The target was a PqqD family protein from Sphingobacterium, possibly a single domain of it: MRTLRQDLVLRKVGDDYIMVDPGQGMVDLSKVHTLNETAAWLWENLTGKDVTVERVAGLLCERFEVTQERATSDALALIREFEVAGLFEA

The starting binder was a nanobody (VHH) of 116 residues: EVQLVESGGGLVQAGGSLRLFCAASGFTFDAIIEAWLRQAPGKRREWVALIISSGGTDYADSVKDRFTISRDNAKNTVSLQMNSLKPEDTAIYFCARKDSFGNILWGQGTQVTVSS

Computed backbone of the complex, before any changes:
Amino acid sequence: MRTLRQDLVLRKVGDDYIMVDPGQGMVDLSKVHTLNETAAWLWENLTGKDVTVERVAGLLCERFEVTQERATSDALALIREFEVAGLFEA
Amino acid sequence: EVQLVESGGGLVQAGGSLRLFCAASGFTFDAIIEAWLRQAPGKRREWVALIISSGGTDYADSVKDRFTISRDNAKNTVSLQMNSLKPEDTAIYFCARKDSFGNILWGQGTQVTVSS
């Protein structure tokens, strides 16, 4: 079971977003990550839910005109990017 | 070793203005996030403003509408225009930069003192 960190804040900055720890995140830039609009949308729709490839692919299919195969591939890549950025609960 | 170097700090009366500048001492990769932070005596360092590579900016509530962060791409510098300064803005101001490879650079800080 993989869940997104609930202690992070998504802030809009121009047309993009940043993900920050409200206590210390802006002070430590190694913990500040930029997200584009799609990644930010996924974050908001996945918060509080079990993050699986199936769920992410379903969200991509709801929002975009993509095949199930393409959505699954994109979901895997997005989950890996979130993992590398440290956005999942330990 | 490449460092960020702040300049433009000093003593100013309340209501006055200062402009801080931040430049690298040598080569740096392109920045994705650039920020100003400050630390007042006896307090923790706090974030003041940031600018991201797409041009978006954001500010701490305490300085919003008084401070403006800007980037000069030709000079590879970042500045902080500080207007309507208050005694509570007294602090050492630091710039910081995160590049596209995740490297973090910091300046050593410049003192800003606002007298009442």

The site combined strand residues of the target, including R11, V13, D16, V32 and T34, with a hydrophobic loop carrying M26, V27 and L29. The binder's CDR2 met the stretch from R11 to D16, CDR1 lay against V32 and T34, and CDR3 and the framework covered the loop. All structures and changes in binding described here were predicted by a computational model, and none was measured. Residues are numbered sequentially along each chain, not by an antibody scheme. Every mutation was made in the binder, on the best sequence so far, called the working design.

The first design was I33Q+A96Y+I104N. I33 had rested against target V32 and T34, while I104 had lain on target L29 and A96 had just grazed it. The combination was predicted to diminish binding greatly, and the starting sequence remained the working design. No reliable binding mode emerged. Polar amides are poor substitutes for isoleucine on a hydrophobic surface, and the tyrosine may have lacked room, but these effects could not be separated.

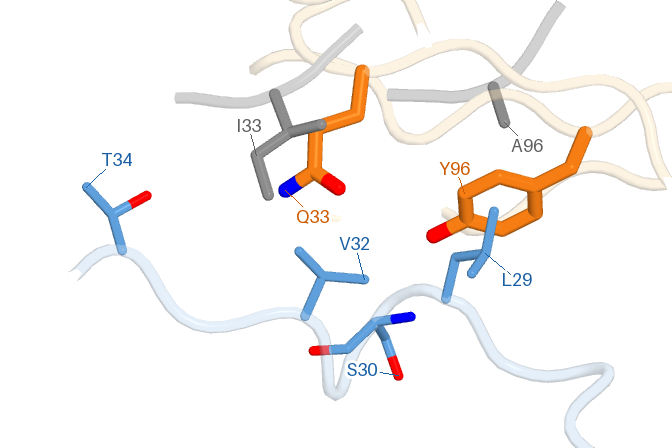
I33Q and A96Y near target L29, S30, V32 and T34, with old side chains in gray, new ones in orange and target residues in blue. These views use one predicted model apiece and draw its polar contacts as dashes; the description keeps to bonds found in a majority of the models.

T28P+I32T altered two CDR1 residues that had made no lasting contact with the target. Predicted binding was essentially unchanged, and the pair was not kept. Neither new residue engaged the target, which probably explains the tolerance.

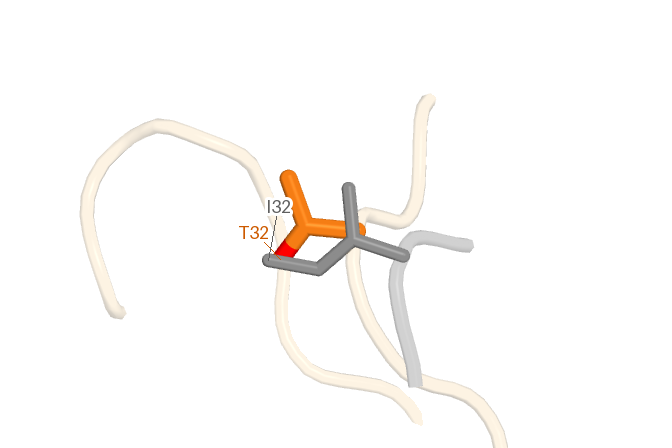
I32T, with no target residue close enough to be drawn.

In G56Y+D58L, the glycine had brushed target V13 and G14, and the aspartate had formed a salt bridge with target R11. This design was predicted to diminish binding sharply and was dropped. The complex could not be modelled with confidence. Leucine cannot pair with the arginine's charge, and a ring in place of glycine may have crowded the CDR2 turn.

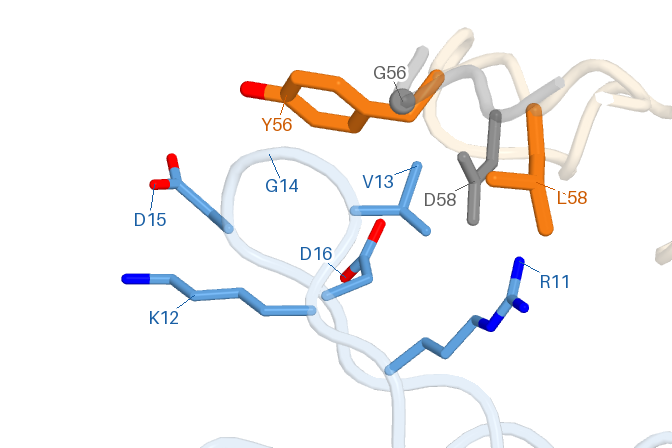
G56Y and D58L beside the target segment from R11 to D16.

Next came I52F+D58Y+K98V. I52 had touched target V13, D58 had paired with target R11, and K98 had lain along target L29 while hydrogen bonding to the backbone of L29 and V32. A large loss of binding was predicted, so the working design stood. The variant had no dependable placement, plausibly because it lacked both the acid and the long, amine-tipped side chain that had anchored the binder.

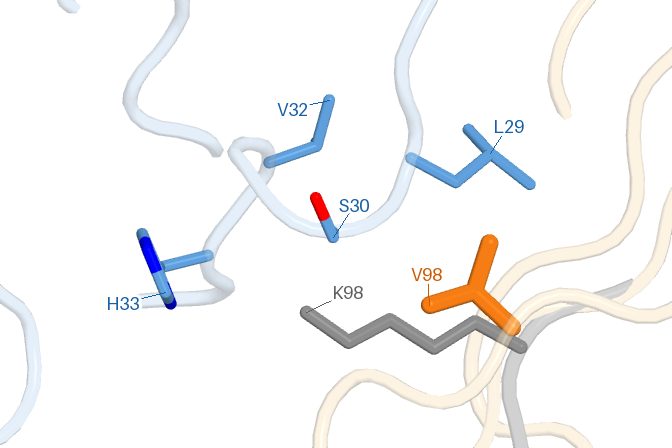
K98V, overlaid on the earlier design's pose, near target L29, S30, V32 and H33.

L50P+T57K+D58T replaced a leucine that had contacted target V13 and M26, a threonine at the fringe of target V13, and the partner of target R11. The model predicted greatly diminished binding, and the design was discarded. It found no convincing arrangement of the two proteins. Loss of the salt bridge was again a candidate cause, although proline could also have distorted the strand leading into CDR2.

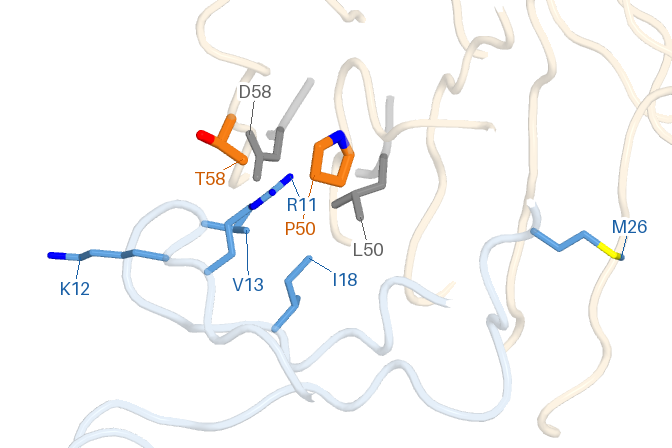
D58T and L50P near target R11, V13, I18 and M26.

I52L+S53K changed the isoleucine on target V13 and a neighboring serine with no steady contact. It was predicted to boost binding and became the working design. L52 reached target I18 as well as V13, while K53 made no persistent contact. Elsewhere, D58 settled against target V13 and I104 against target S30. Leucine branches farther from the backbone than isoleucine and may have fitted the hydrophobic strand surface better, though the lysine could have helped through attraction to nearby target aspartates.

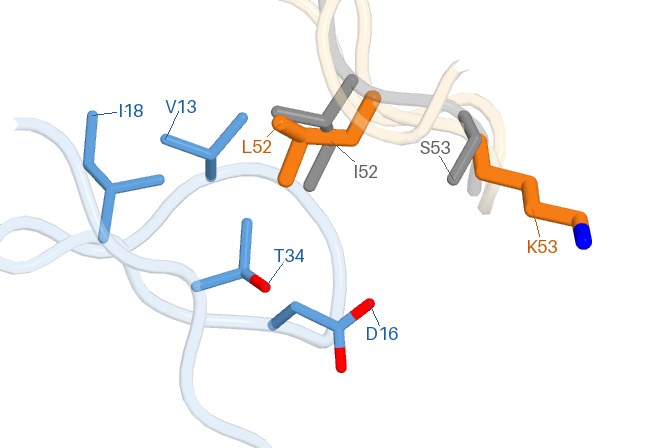
I52L and S53K with target V13, D16, I18 and T34.

L50R+L52I+R97D followed. L50 had sat on target M26, L52 on target V13 and I18, and R97 at the margin of target L29. Together the mutations were predicted to diminish binding severely, and none was retained. No trustworthy complex was obtained. Arginine would have brought a charge into a nonpolar patch, a likely liability on top of the reversion at 52 and the charge reversal at 97.

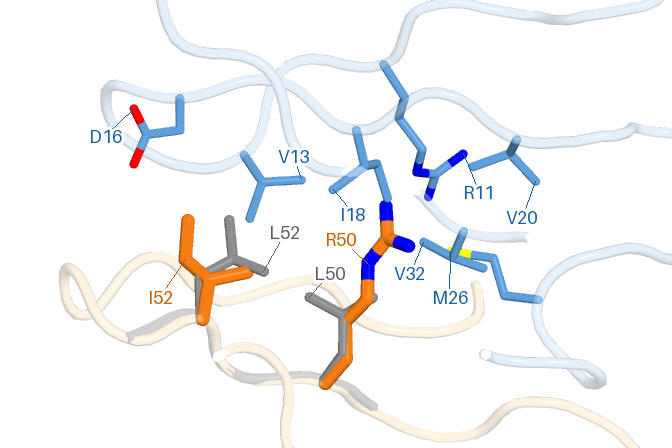
L52I and L50R, overlaid on the earlier design's pose, near target R11, V13, I18 and M26.

I32T+L52Y combined a mutation at a noncontacting CDR1 position with replacement of the leucine on target V13 and I18. A boost in binding was predicted, and this became the working design. Y52 kept those contacts and extended to target D16, whereas T32 only skimmed target T34. S54 gained contact with target D15 and a backbone hydrogen bond to D16, W47 met target V27, and D58 left target V13. Because I32T had appeared in a neutral design, the likelier contributor was the tyrosine, whose broad ring could cover more of the strand surface.

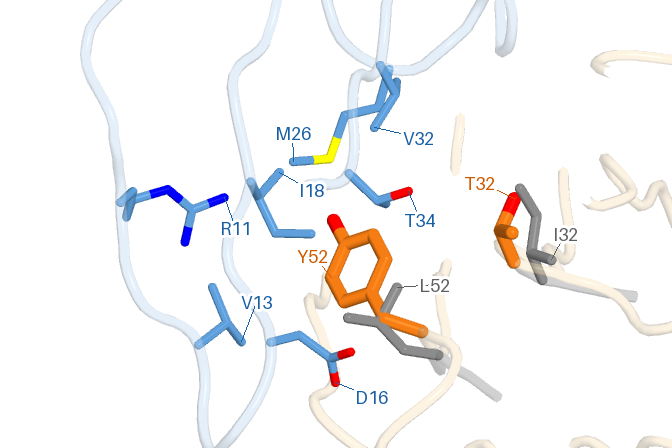
L52Y and I32T with target residues including V13, D16, I18 and T34.

In T57I+F101S, the threonine had only grazed target V13 and the phenylalanine had had no regular target contact. The pair was predicted to diminish binding and was set aside. The new residues were just as peripheral, but L37 lost target V27, and L50 and D58 lost target M26, while I33 gained target L29. The grip on the loop seemed to have shifted, for reasons the local contacts did not reveal.

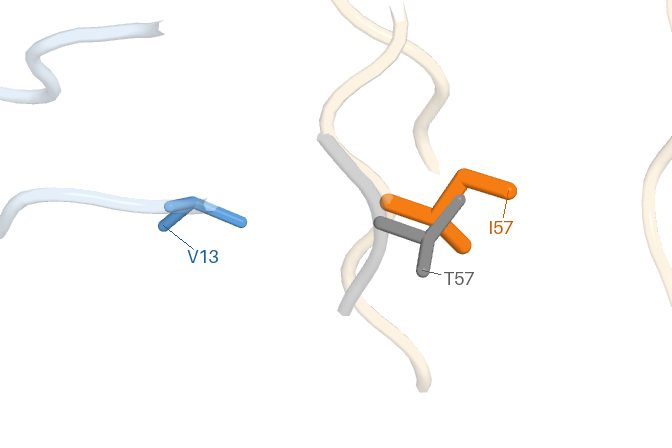
T57I beside target V13.

L50P+S54V exchanged the leucine on target M26 and the serine that had touched target D15 and hydrogen bonded to D16 through both side chain and backbone. Predicted binding was greatly diminished, leaving the working design in place. The binder could not be positioned reliably. Valine has no hydroxyl to offer the aspartate, and proline may again have disturbed the strand.

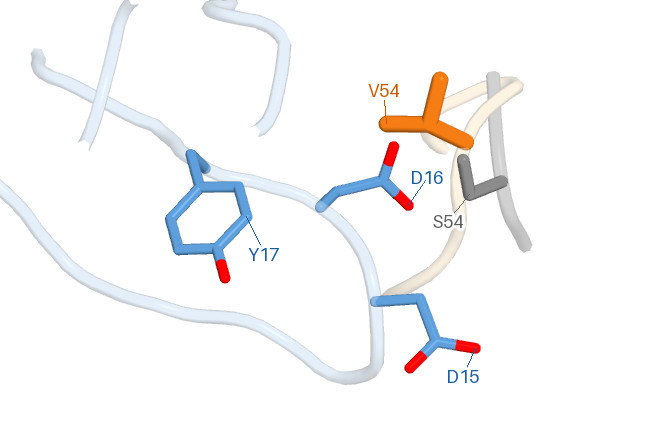
S54V, overlaid on the earlier design's pose, near target D15, D16 and Y17.

L50F+S54H+T57I revisited the leucine on target M26, the serine at target D15 and D16, and the threonine bordering target V13. This set was predicted to boost binding and was adopted as the working design. F50 spanned target M26 and L29, and H54 preserved the hydrogen bonds to target D16 while also lying against it. I57 stayed marginal, and A35 and W47 lost contact with target L29 and V27, respectively. The two rings probably added buried surface without sacrificing polar bonds, although neither was tested alone.

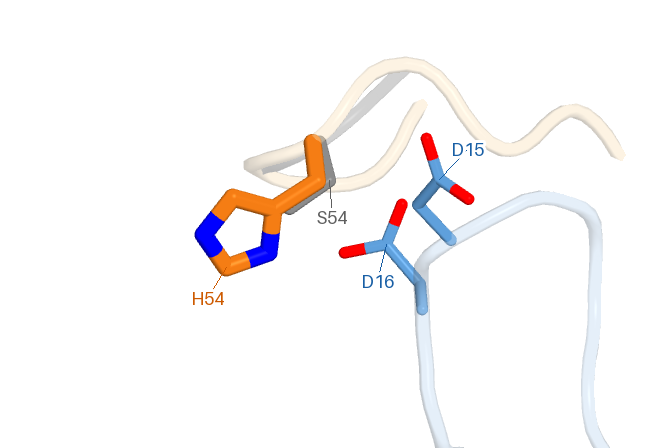
S54H with target D15 and D16.

Y52F+A96D changed the tyrosine lying across target V13, D16 and I18 and the alanine that had skirted target L29. The prediction was for diminished binding, so both mutations were rejected. F52 touched the same residues as the tyrosine, and D96 and I33 now pressed on target L29. A carboxylate against leucine was a plausible cost, but the missing hydroxyl at 52 could also have mattered.

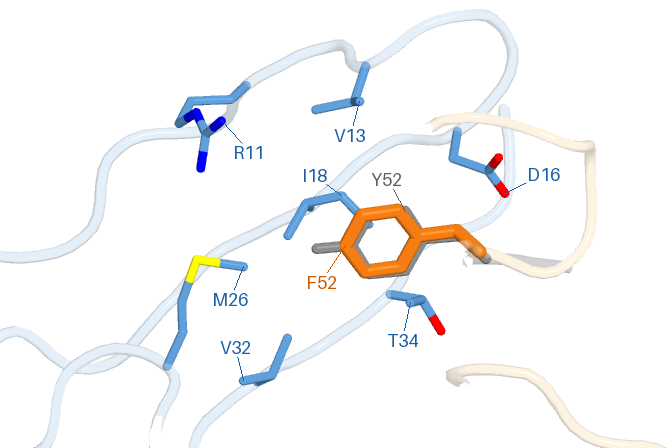
Y52F among target residues including V13, D16 and I18.

Y52I+G56H replaced the same tyrosine and a glycine whose backbone had hydrogen bonded to target D16. These mutations were predicted to diminish binding markedly and were not carried forward. The model gave no credible pose. Isoleucine would cover less of the strand surface, and histidine may not have allowed the turn conformation available to glycine.

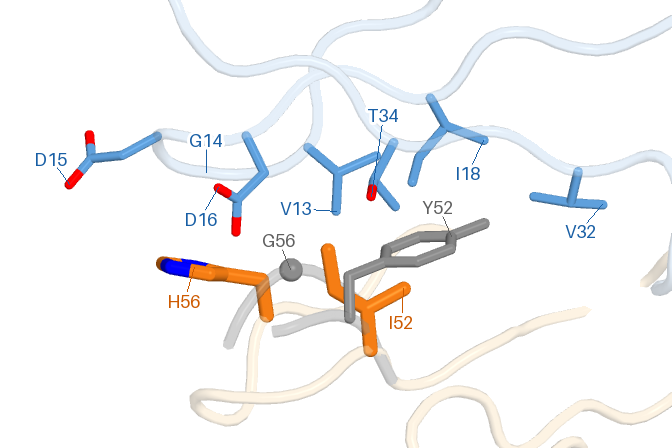
Y52I and G56H near target V13, G14, D15, D16 and I18.

F50L+Y52I restored the starting residues where phenylalanine had contacted target M26 and L29 and tyrosine had contacted target V13, D16 and I18. A steep fall in binding was predicted, and the working design was unchanged. The placement was uncertain even though the CDR2 turn kept its sequence, suggesting that the interface had come to depend on one or both rings.

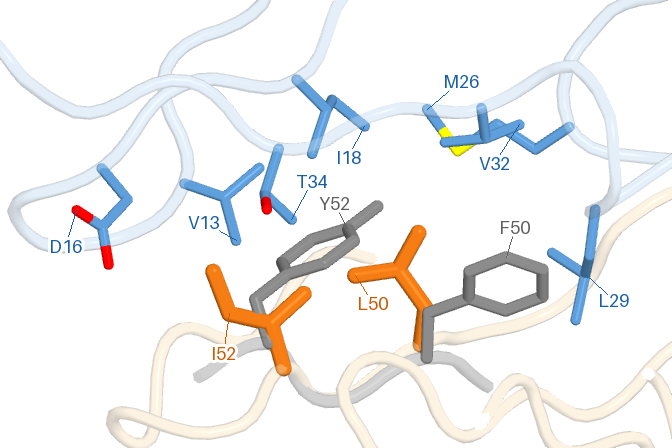
Y52I and F50L near target V13, D16, I18, M26 and L29.

In H54S+S100G, the histidine had lain against target D15 and D16 and hydrogen bonded to the latter, while the serine had stayed clear of the target. The design was predicted to diminish binding and was not kept. S54 retained the hydrogen bonds and the D15 contact but no longer packed against D16, and G100 remained out of contact. L37 lost target V27, although I33 gained target L29 and K98 bonded to the backbone of target S30. The result was consistent with a benefit from the histidine ring, but added flexibility in CDR3 could not be excluded.

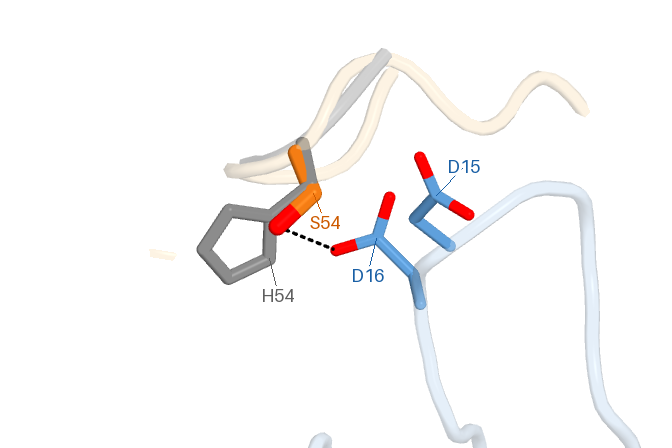
H54S with target D15 and D16.

Y52L+K53H altered the tyrosine on target V13, D16 and I18 and the lysine whose backbone had hydrogen bonded to target D16. It was predicted to diminish binding greatly and was discarded. L52 reached the same residues, but H53 lost the hydrogen bond and scarcely met D16. F50 gained target V13 and I18 and I33 gained target M26, while both F50 and K98 lost their packing on target L29. The smaller leucine may have drawn F50 toward the strands and away from the loop, with the loss of lysine's charge possibly adding to the cost.

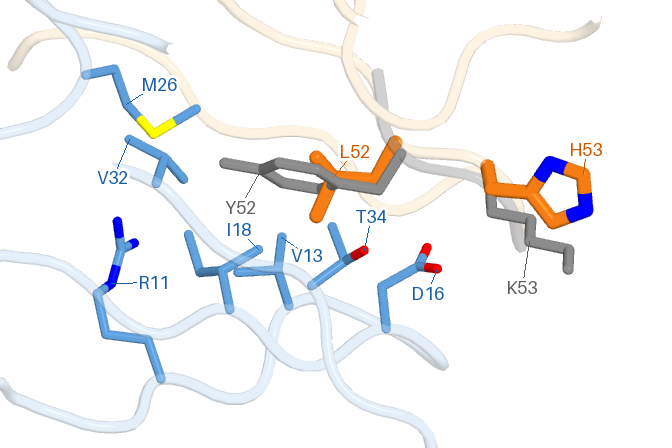
Y52L and K53H among target residues including V13, D16, I18 and M26.

The best design overall was the one produced by L50F+S54H+T57I. Relative to the start it carried I32T+L50F+I52Y+S53K+S54H+T57I, which together were predicted to boost binding greatly and gave a confidently modelled interface.

Its sequence was: EVQLVESGGGLVQAGGSLRLFCAASGFTFDATIEAWLRQAPGKRREWVAFIYKHGGIDYADSVKDRFTISRDNAKNTVSLQMNSLKPEDTAIYFCARKDSFGNILWGQGTQVTVSS

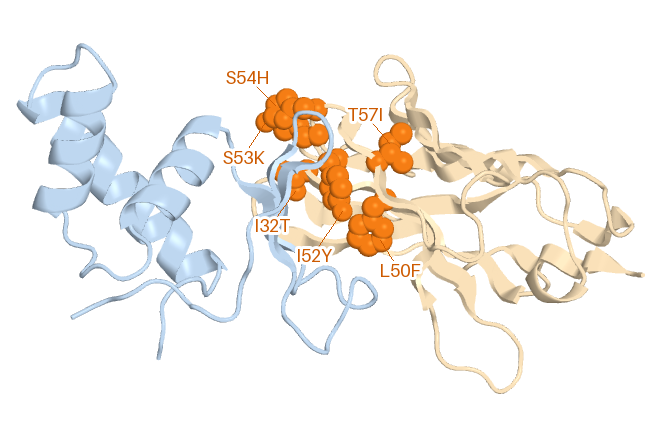
The final complex, with the target in pale blue, the binder in pale orange and side chains that differ from the start as orange spheres.

The predictions favored a binder with aromatic side chains on the target's hydrophobic surfaces: phenylalanine at 50 on M26 and L29, and tyrosine at 52 across V13, D16 and I18. They also favored a CDR2 turn, here K53, H54, G55 and G56, that offered backbone hydrogen bonds to target D16, with a ring at 54 able both to bond and to pack. The best model kept an acid at 58 for target R11 and a lysine at 98 for the backbone of target L29 and V32. Nonpolar I33, L37, W47 and I104 completed the cover of target V32, V27, M26 and L29.

Although mutations were never tested singly, the predictions argued against proline or arginine at 50, a return to aliphatic residues at 52, valine at 54 and bulk at 56. They likewise disfavored removing the charges at 58 and 98, or placing polar or acidic side chains at 33, 96 and 104, where the target presented mostly hydrocarbon.